# Mutating a minibinder against a Toprim domain protein

The target is a Toprim domain-containing protein from the DPANN group of archaea, and the sequence here may be just one domain of it. The site is mostly helical, mixing exposed aromatic and aliphatic side chains with polar and charged ones.

Target sequence: MDKKIFDEVYRMNEKQLQLLEWVGKLKNTDKLIVVEGVKDKRALEKFGIEDIITLKKAIYKTAEDIAKQEKDCIILTDLDREGKKLYKELSTKLQDLGVKVDKSFREFLFRKTKLRQIEGLRKYLEKL

The starting design, a helical minibinder of 64 residues: QQELEGLTEEERERIFQDIRRMLRALQAEGRRMRRQGEMSEEVAEIMERAAQEMRALLMELLQQ

A model of the two together, with the target as the first chain:
Amino acid sequence: MDKKIFDEVYRMNEKQLQLLEWVGKLKNTDKLIVVEGVKDKRALEKFGIEDIITLKKAIYKTAEDIAKQEKDCIILTDLDREGKKLYKELSTKLQDLGVKVDKSFREFLFRKTKLRQIEGLRKYLEKL
Amino acid sequence: QQELEGLTEEERERIFQDIRRMLRALQAEGRRMRRQGEMSEEVAEIMERAAQEMRALLMELLQQ
């Protein structure tokens, strides 16, 4: 096998395994997970992921409800332009209320995947 | 498939971690074999098929 071809196959396999490990870590977290809508929530629930809140309320109200639970938070709004705006607004408000936001799960999706819509997670994994 | 449906959440997690570790070990062995010139085209194909099967199992173990 050509060295360049082997290196590319290895990188692809590494990406696939990293995303599977990411899902496993998310499944085992005790943190609150915020997604944009019900389709995103359902997509995560297919993997047994729990403690998922949707953005059905105004951002400030959602942040206040989260702060009452005294848990760290993961924000998984979509990675498109609108989802980035929602992330920034919610993250800022949560930090103002003293809630720790774990950025690592969202940052992994930006850096290591082409996934941009949380509702598409299962399809994305099947195509890897 | 039916065997996975009968597992507890604890059993599924344990098996997931075991397969994950095995897949990581397989990848590391593949890197080592490539560096040392021990990787034939036939061995590479066998290792890739095994990796694909293990990833499919990880995917199944994650799904409800």

Every structure and every change in binding below comes from a model's predictions, with nothing measured. A script chooses the mutations, and each mutant is built from the running best and compared with it.

## A44F

Q: What does A44F do in the binder's third helix?

A: It is predicted to strengthen binding greatly. Ala44 reaches only the target's Met1, whereas Phe44 also meets Phe6, Val9 and Tyr10. The ring probably covers a hydrophobic patch that alanine leaves open. Although binder Arg31 loses its hydrogen bond to target Tyr10, this mutant becomes the running best.

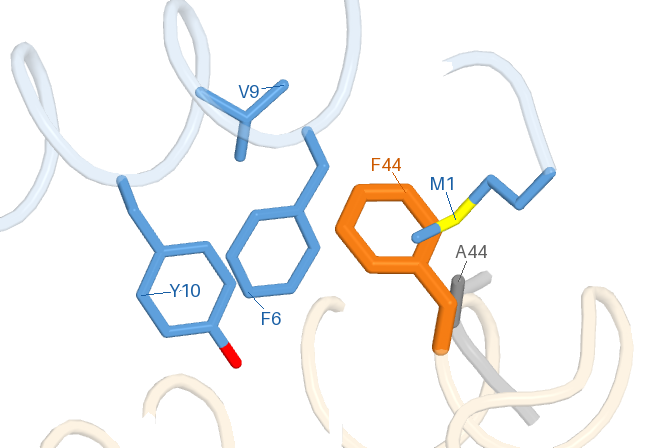
A44F, with the old side chain in gray, the new one in orange, and target Met1, Phe6, Val9 and Tyr10 in blue. Throughout, dashed lines are the polar contacts of just the one model drawn; some don't hold up in repeat predictions, and the text doesn't count them.

## Q27L, G30T and M59L

Q: How do Q27L and G30T in helix 2 fare with M59L in helix 3?

A: Predicted binding is about unchanged, so the running best stays. Leu27 keeps glutamine's contact with target Asn13 but loses Tyr10, while Thr30 rests against target Phe6, which glycine only grazes. Leu59 trades target Phe47 for Glu126. These shifts may offset one another.

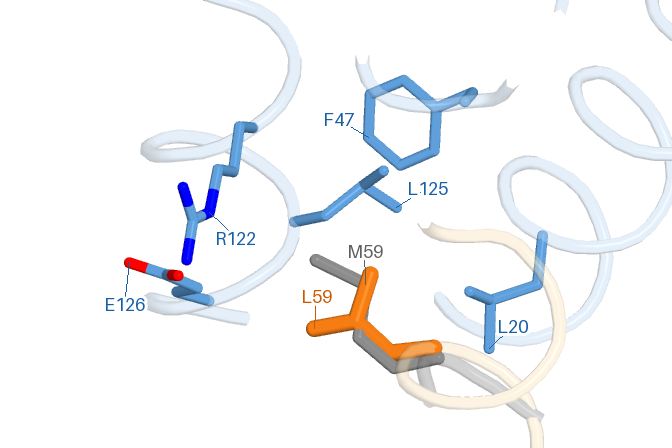
M59L beside target Leu20, Phe47, Leu125 and Glu126.

## R24W, L26W and Q64V

Q: What follows from R24W and L26W in helix 2, plus Q64V at the C-terminus?

A: A large predicted loss, with no reliable placement of the binder. Arg24 forms salt bridges with target Glu14 and Glu21, which tryptophan cannot replace. That is a plausible cost, though the changes at 26 and 64 may contribute.

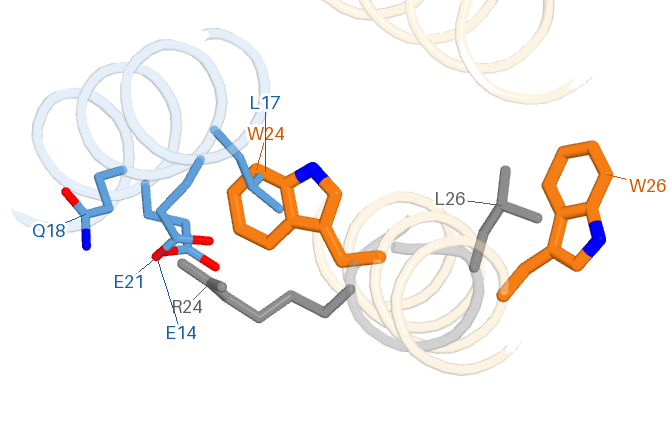
R24W and L26W overlaid on the earlier pose, near target Glu14, Leu17 and Glu21.

## E13R, R20N and R34N

Q: What happens when E13R, R20N and R34N alter the charges along helix 2?

A: The mutant is far less likely to bind, by the model, and its position is uncertain. In the running best, Glu13 hydrogen-bonds to target Asn28, while Arg20 and Arg34 pair with target Glu21 and Asp7. Short, neutral asparagines cannot form those salt bridges, but no mutation is isolated here.

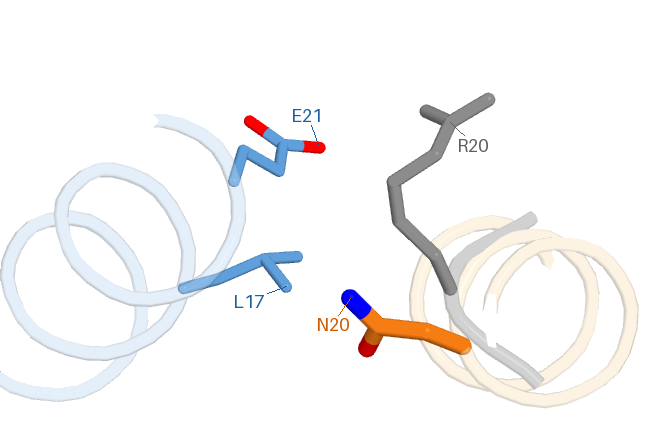
R20N overlaid on the earlier pose, near target Leu17 and Glu21.

## R20N, M39L and E48Y

Q: How does R20N do with M39L in the loop and E48Y in helix 3?

A: It underperforms badly in silico, giving no trustworthy complex. Besides removing the charge facing target Glu21, it replaces Met39, which lies against target Met1 and Phe6, and Glu48, which hydrogen-bonds to target Asn13. Any of these could matter.

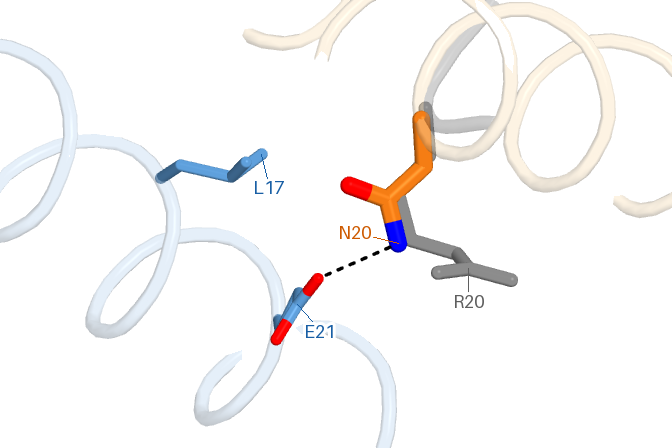
R20N with target Leu17 and Glu21.

## E13D, F16L and G30S

Q: What is the effect of E13D, F16L and G30S, all in helix 2?

A: They are predicted to weaken binding sharply. Asp13 loses glutamate's hydrogen bond to target Asn28, perhaps because it is shorter, and Leu16 loses a faint contact with target Leu20. Ser30 meets target Phe6. These modest changes do not fully explain so large a drop.

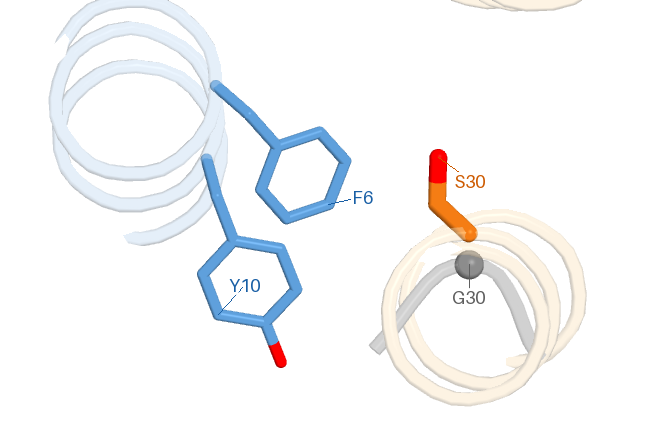
G30S beside target Phe6 and Tyr10.

## R34F

Q: What does R34F, late in helix 2, do alone?

A: It brings a large predicted loss, and the model cannot settle on a binding position. Arg34 lies against target Phe6 and pairs with Asp7, despite the nearby positive charge of Lys3. A ring might suit Phe6, but this partly charged spot seems to prefer arginine's flexible stem and polar tip.

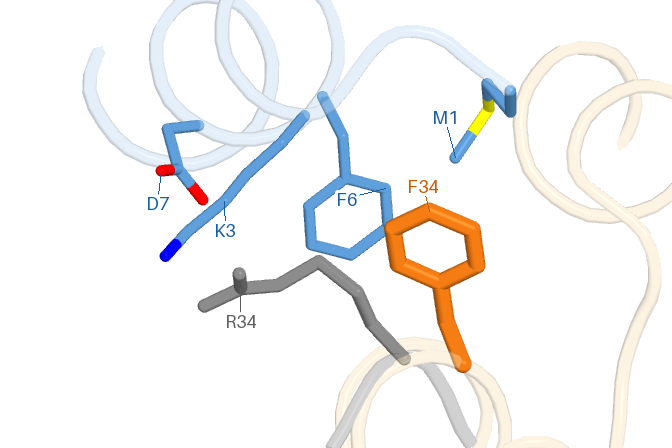
R34F overlaid on the earlier pose, near target Lys3, Phe6 and Asp7.

## G30T, R34F and L58M

Q: What if R34F comes with G30T and, in helix 3, L58M?

A: Binding is predicted to be much weaker, and the new contacts cannot be read reliably. Gly30 skims target Phe6 and Tyr10, and Leu58 sits against target Leu20. R34F alone produces a large loss, so this says little about the other mutations.

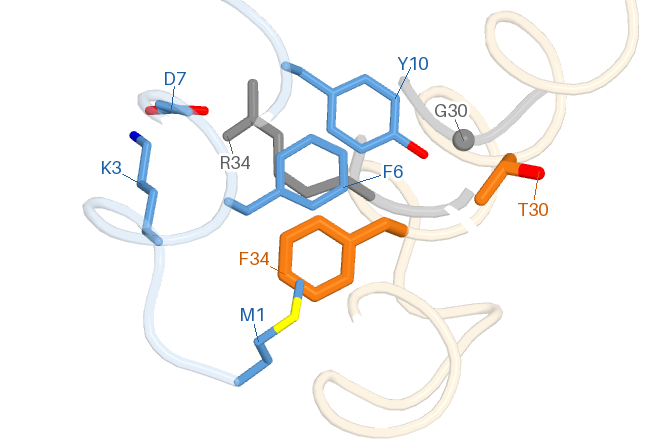
R34F and G30T overlaid on the earlier pose, near target Phe6, Asp7 and Tyr10.

## Q27M

Q: How does Q27M fare in the middle of helix 2?

A: It underperforms by a wide margin in silico, leaving the binding geometry unresolved. Gln27 lies against target Tyr10 and Asn13. Its amide may suit these polar-tipped neighbors, but leucine is tolerated alongside G30T and M59L, so lost polarity is an incomplete explanation.

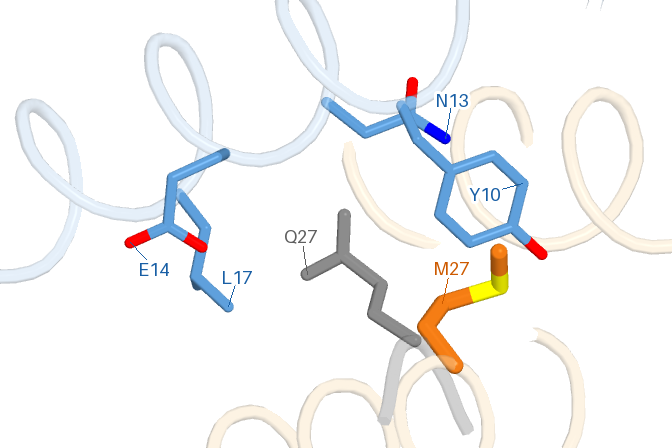
Q27M overlaid on the earlier pose, near target Tyr10, Asn13 and Glu14.

## Q27K, F44M and E48Q

Q: What comes of combining Q27K with F44M and E48Q in helix 3?

A: A steep predicted loss, without a dependable complex. Methionine removes the ring that covers the target's Phe6 patch, and lysine adds charge at a position facing target Tyr10. Gln48 could in principle still hydrogen-bond to target Asn13. Their effects cannot be separated.

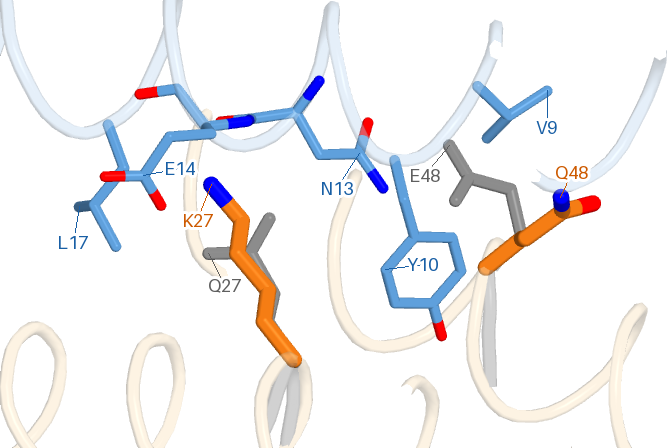
Q27K and E48Q overlaid on the earlier pose, near target Val9, Tyr10 and Asn13.

## R31K

Q: What does R31K change in helix 2?

A: Predicted binding stays about level, and the running best is retained. Lys31 keeps arginine's contact with target Tyr10 but loses the salt bridge to Glu14, suggesting that this bridge contributes little.

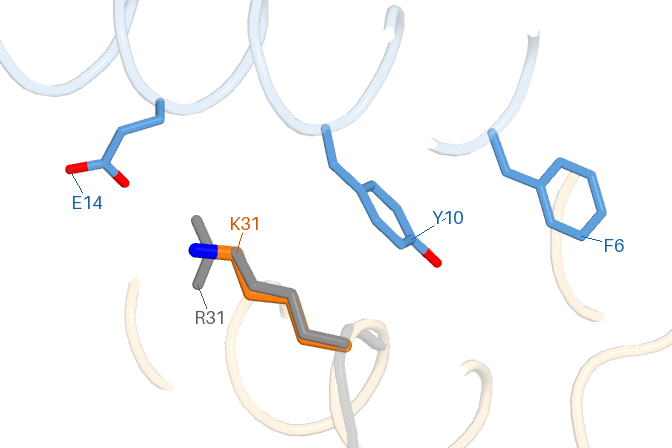
R31K beside target Phe6, Tyr10 and Glu14.

## L23V, F44D and Q64Y

Q: How does the binder respond to L23V in helix 2, together with F44D and Q64Y?

A: It is much less likely to bind, by the model, which finds no convincing fit. Asp44 would put a charge against the hydrophobic patch that Phe44 covers, probably at a cost. Shortening Leu23, which touches target Leu17, or enlarging Gln64 beside target Lys46 and Gly48 could add to it.

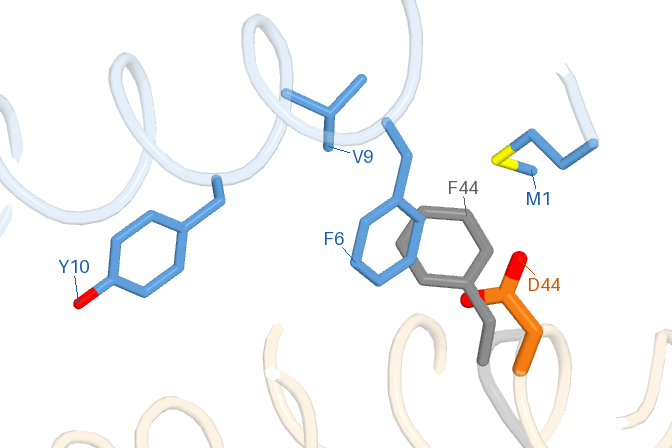
F44D with target Met1, Phe6, Val9 and Tyr10.

## D18A, Q27L and R34F

Q: What do D18A, Q27L and R34F do together in helix 2?

A: They are predicted to weaken binding greatly, and the binder's placement is unclear. Asp18 has no stable target contact to lose, whereas Gln27 and Arg34 touch target Tyr10 and Phe6 respectively. R34F could account for the result by itself.

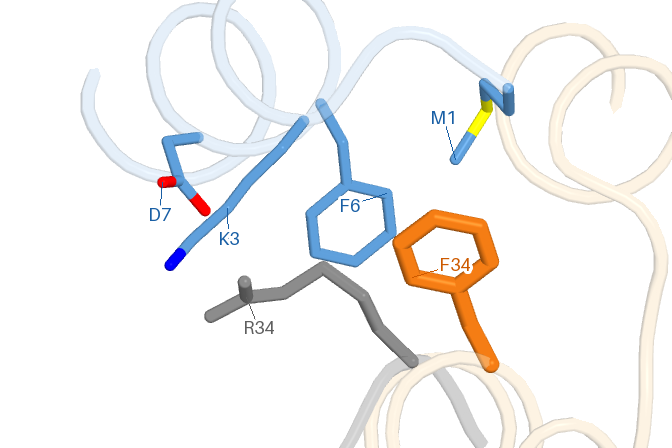
R34F overlaid on the earlier pose, with target Met1, Lys3, Phe6 and Asp7.

## E3D, R55L and Q63L

Q: What happens with E3D in helix 1, R55L in helix 3 and Q63L in the tail?

A: The mutant outperforms in silico and becomes the running best, carrying all three mutations forward. Arg55's hydrogen bonds to target Asn13 and Gln16 give way to Leu55 nestling against those residues and Leu17, while binder Gln52 picks up a hydrogen bond to Asn13.

Leu63 loses glutamine's hydrogen bond to target Arg122 but touches both it and Phe47. Position 3 has no lasting target contact before or after. Added nonpolar packing plausibly explains the gain, though no single mutation can take the credit.

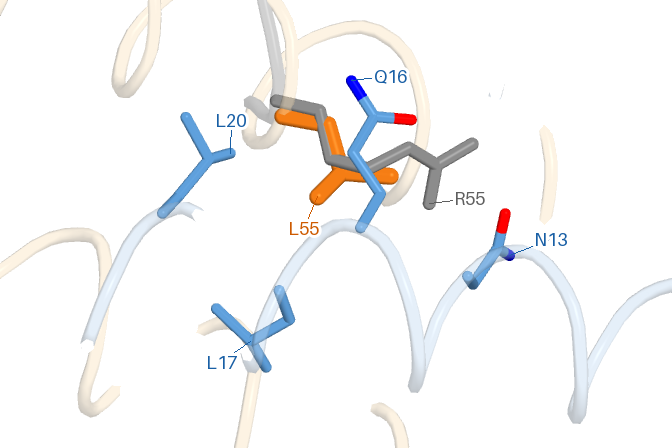
R55L among target Asn13, Gln16, Leu17 and Leu20.

## R34F with Asp3, Leu55 and Leu63

Q: How does R34F behave in this background?

A: It again gives a large predicted loss and no credible arrangement. Here Arg34 rests against target Lys3 and Phe6 without the Asp7 salt bridge, so that bridge is unlikely to be the whole reason arginine is preferred.

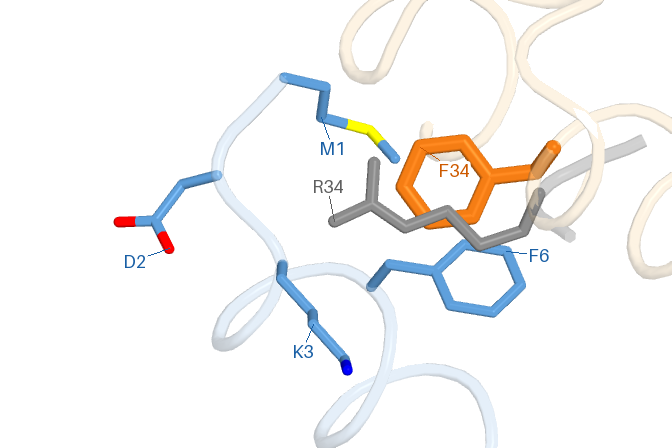
R34F overlaid on the earlier pose, near target Met1, Asp2, Lys3 and Phe6.

## Q27L

Q: What does Q27L do on its own?

A: It makes the design far less likely to bind, by the model, with no firm position on the target. Gln27 touches target Tyr10 in the running best. The same mutation is tolerated with G30T and M59L in the earlier background, and the contacts do not explain the difference.

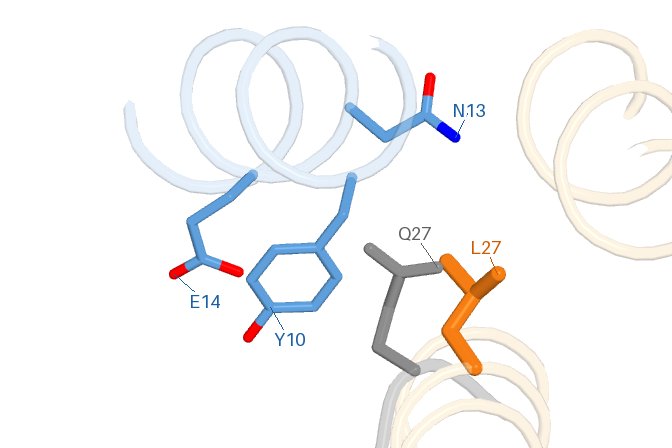
Q27L overlaid on the earlier pose, near target Tyr10, Asn13 and Glu14.

## R24E, F44V and Q64E

Q: How do R24E in helix 2, F44V in helix 3 and Q64E in the tail fare?

A: They underperform heavily in silico. Glu24 loses arginine's salt bridges to target Glu14 and Glu21 and puts a negative charge near Glu21. Val44 keeps target Met1 and Phe6 but no longer reaches Val9. Glu64 preserves the backbone hydrogen bond to target Lys46, so repulsion at 24 and reduced packing at 44 seem the likelier causes.

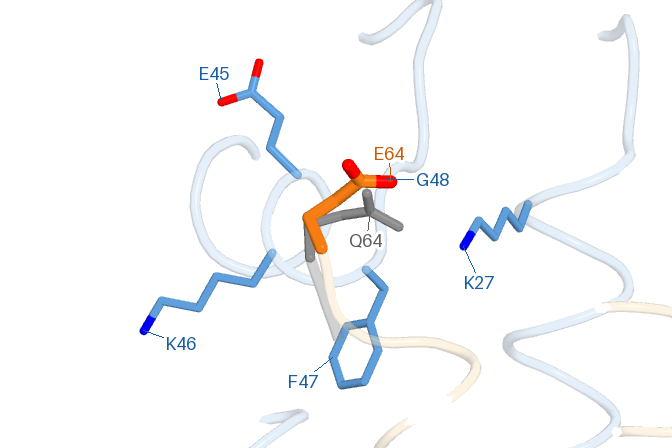
Q64E beside target Lys46, Phe47 and Gly48.

## The overall best

The best design carries E3D, A44F, R55L and Q63L. It is predicted to bind far better than the start, with a confidently modelled interface.

Final sequence: QQDLEGLTEEERERIFQDIRRMLRALQAEGRRMRRQGEMSEEVFEIMERAAQEMLALLMELLLQ

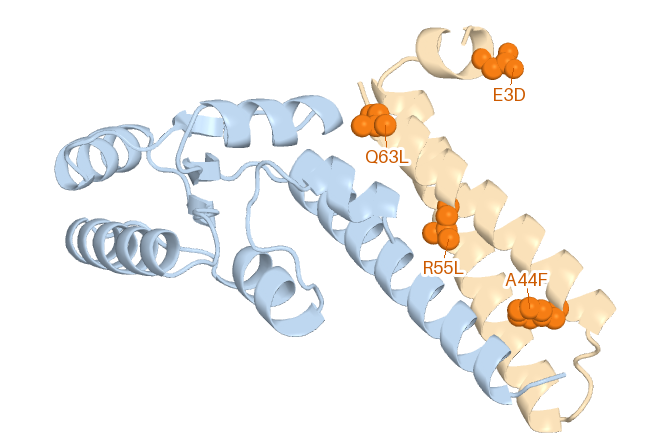
The final complex, with the target in pale blue, the binder in pale orange, and the side chains from E3D, A44F, R55L and Q63L as orange spheres.

## What this target wants from a binder

The predictions favor a largely hydrophobic face along the binder's third helix and tail. The clearest evidence is for an aromatic ring at 44, covering target Met1, Phe6 and Val9. Leucines at 55 and 63 are favored as part of a combined change. Between them, binder Leu58, Met59 and Leu62 gather around target Leu20, while polar Glu48 and Gln52 supply hydrogen bonds to target Asn13.

On helix 2, the predictions favor keeping Arg34 beside target Lys3 and Phe6, and Gln27 beside target Tyr10, although the latter depends on context. Combined mutants also suggest keeping positive charges at 20 and 24 opposite the target's Glu14 and Glu21 patch, and glutamate at 13 to reach target Asn28. Position 31 accepts arginine or lysine.

By the model, the clearest changes to avoid are phenylalanine at 34 and a lone swap to methionine or leucine at 27. Smaller or charged residues at 44 and an acid at 24 also look unfavorable, though they appear only alongside other mutations.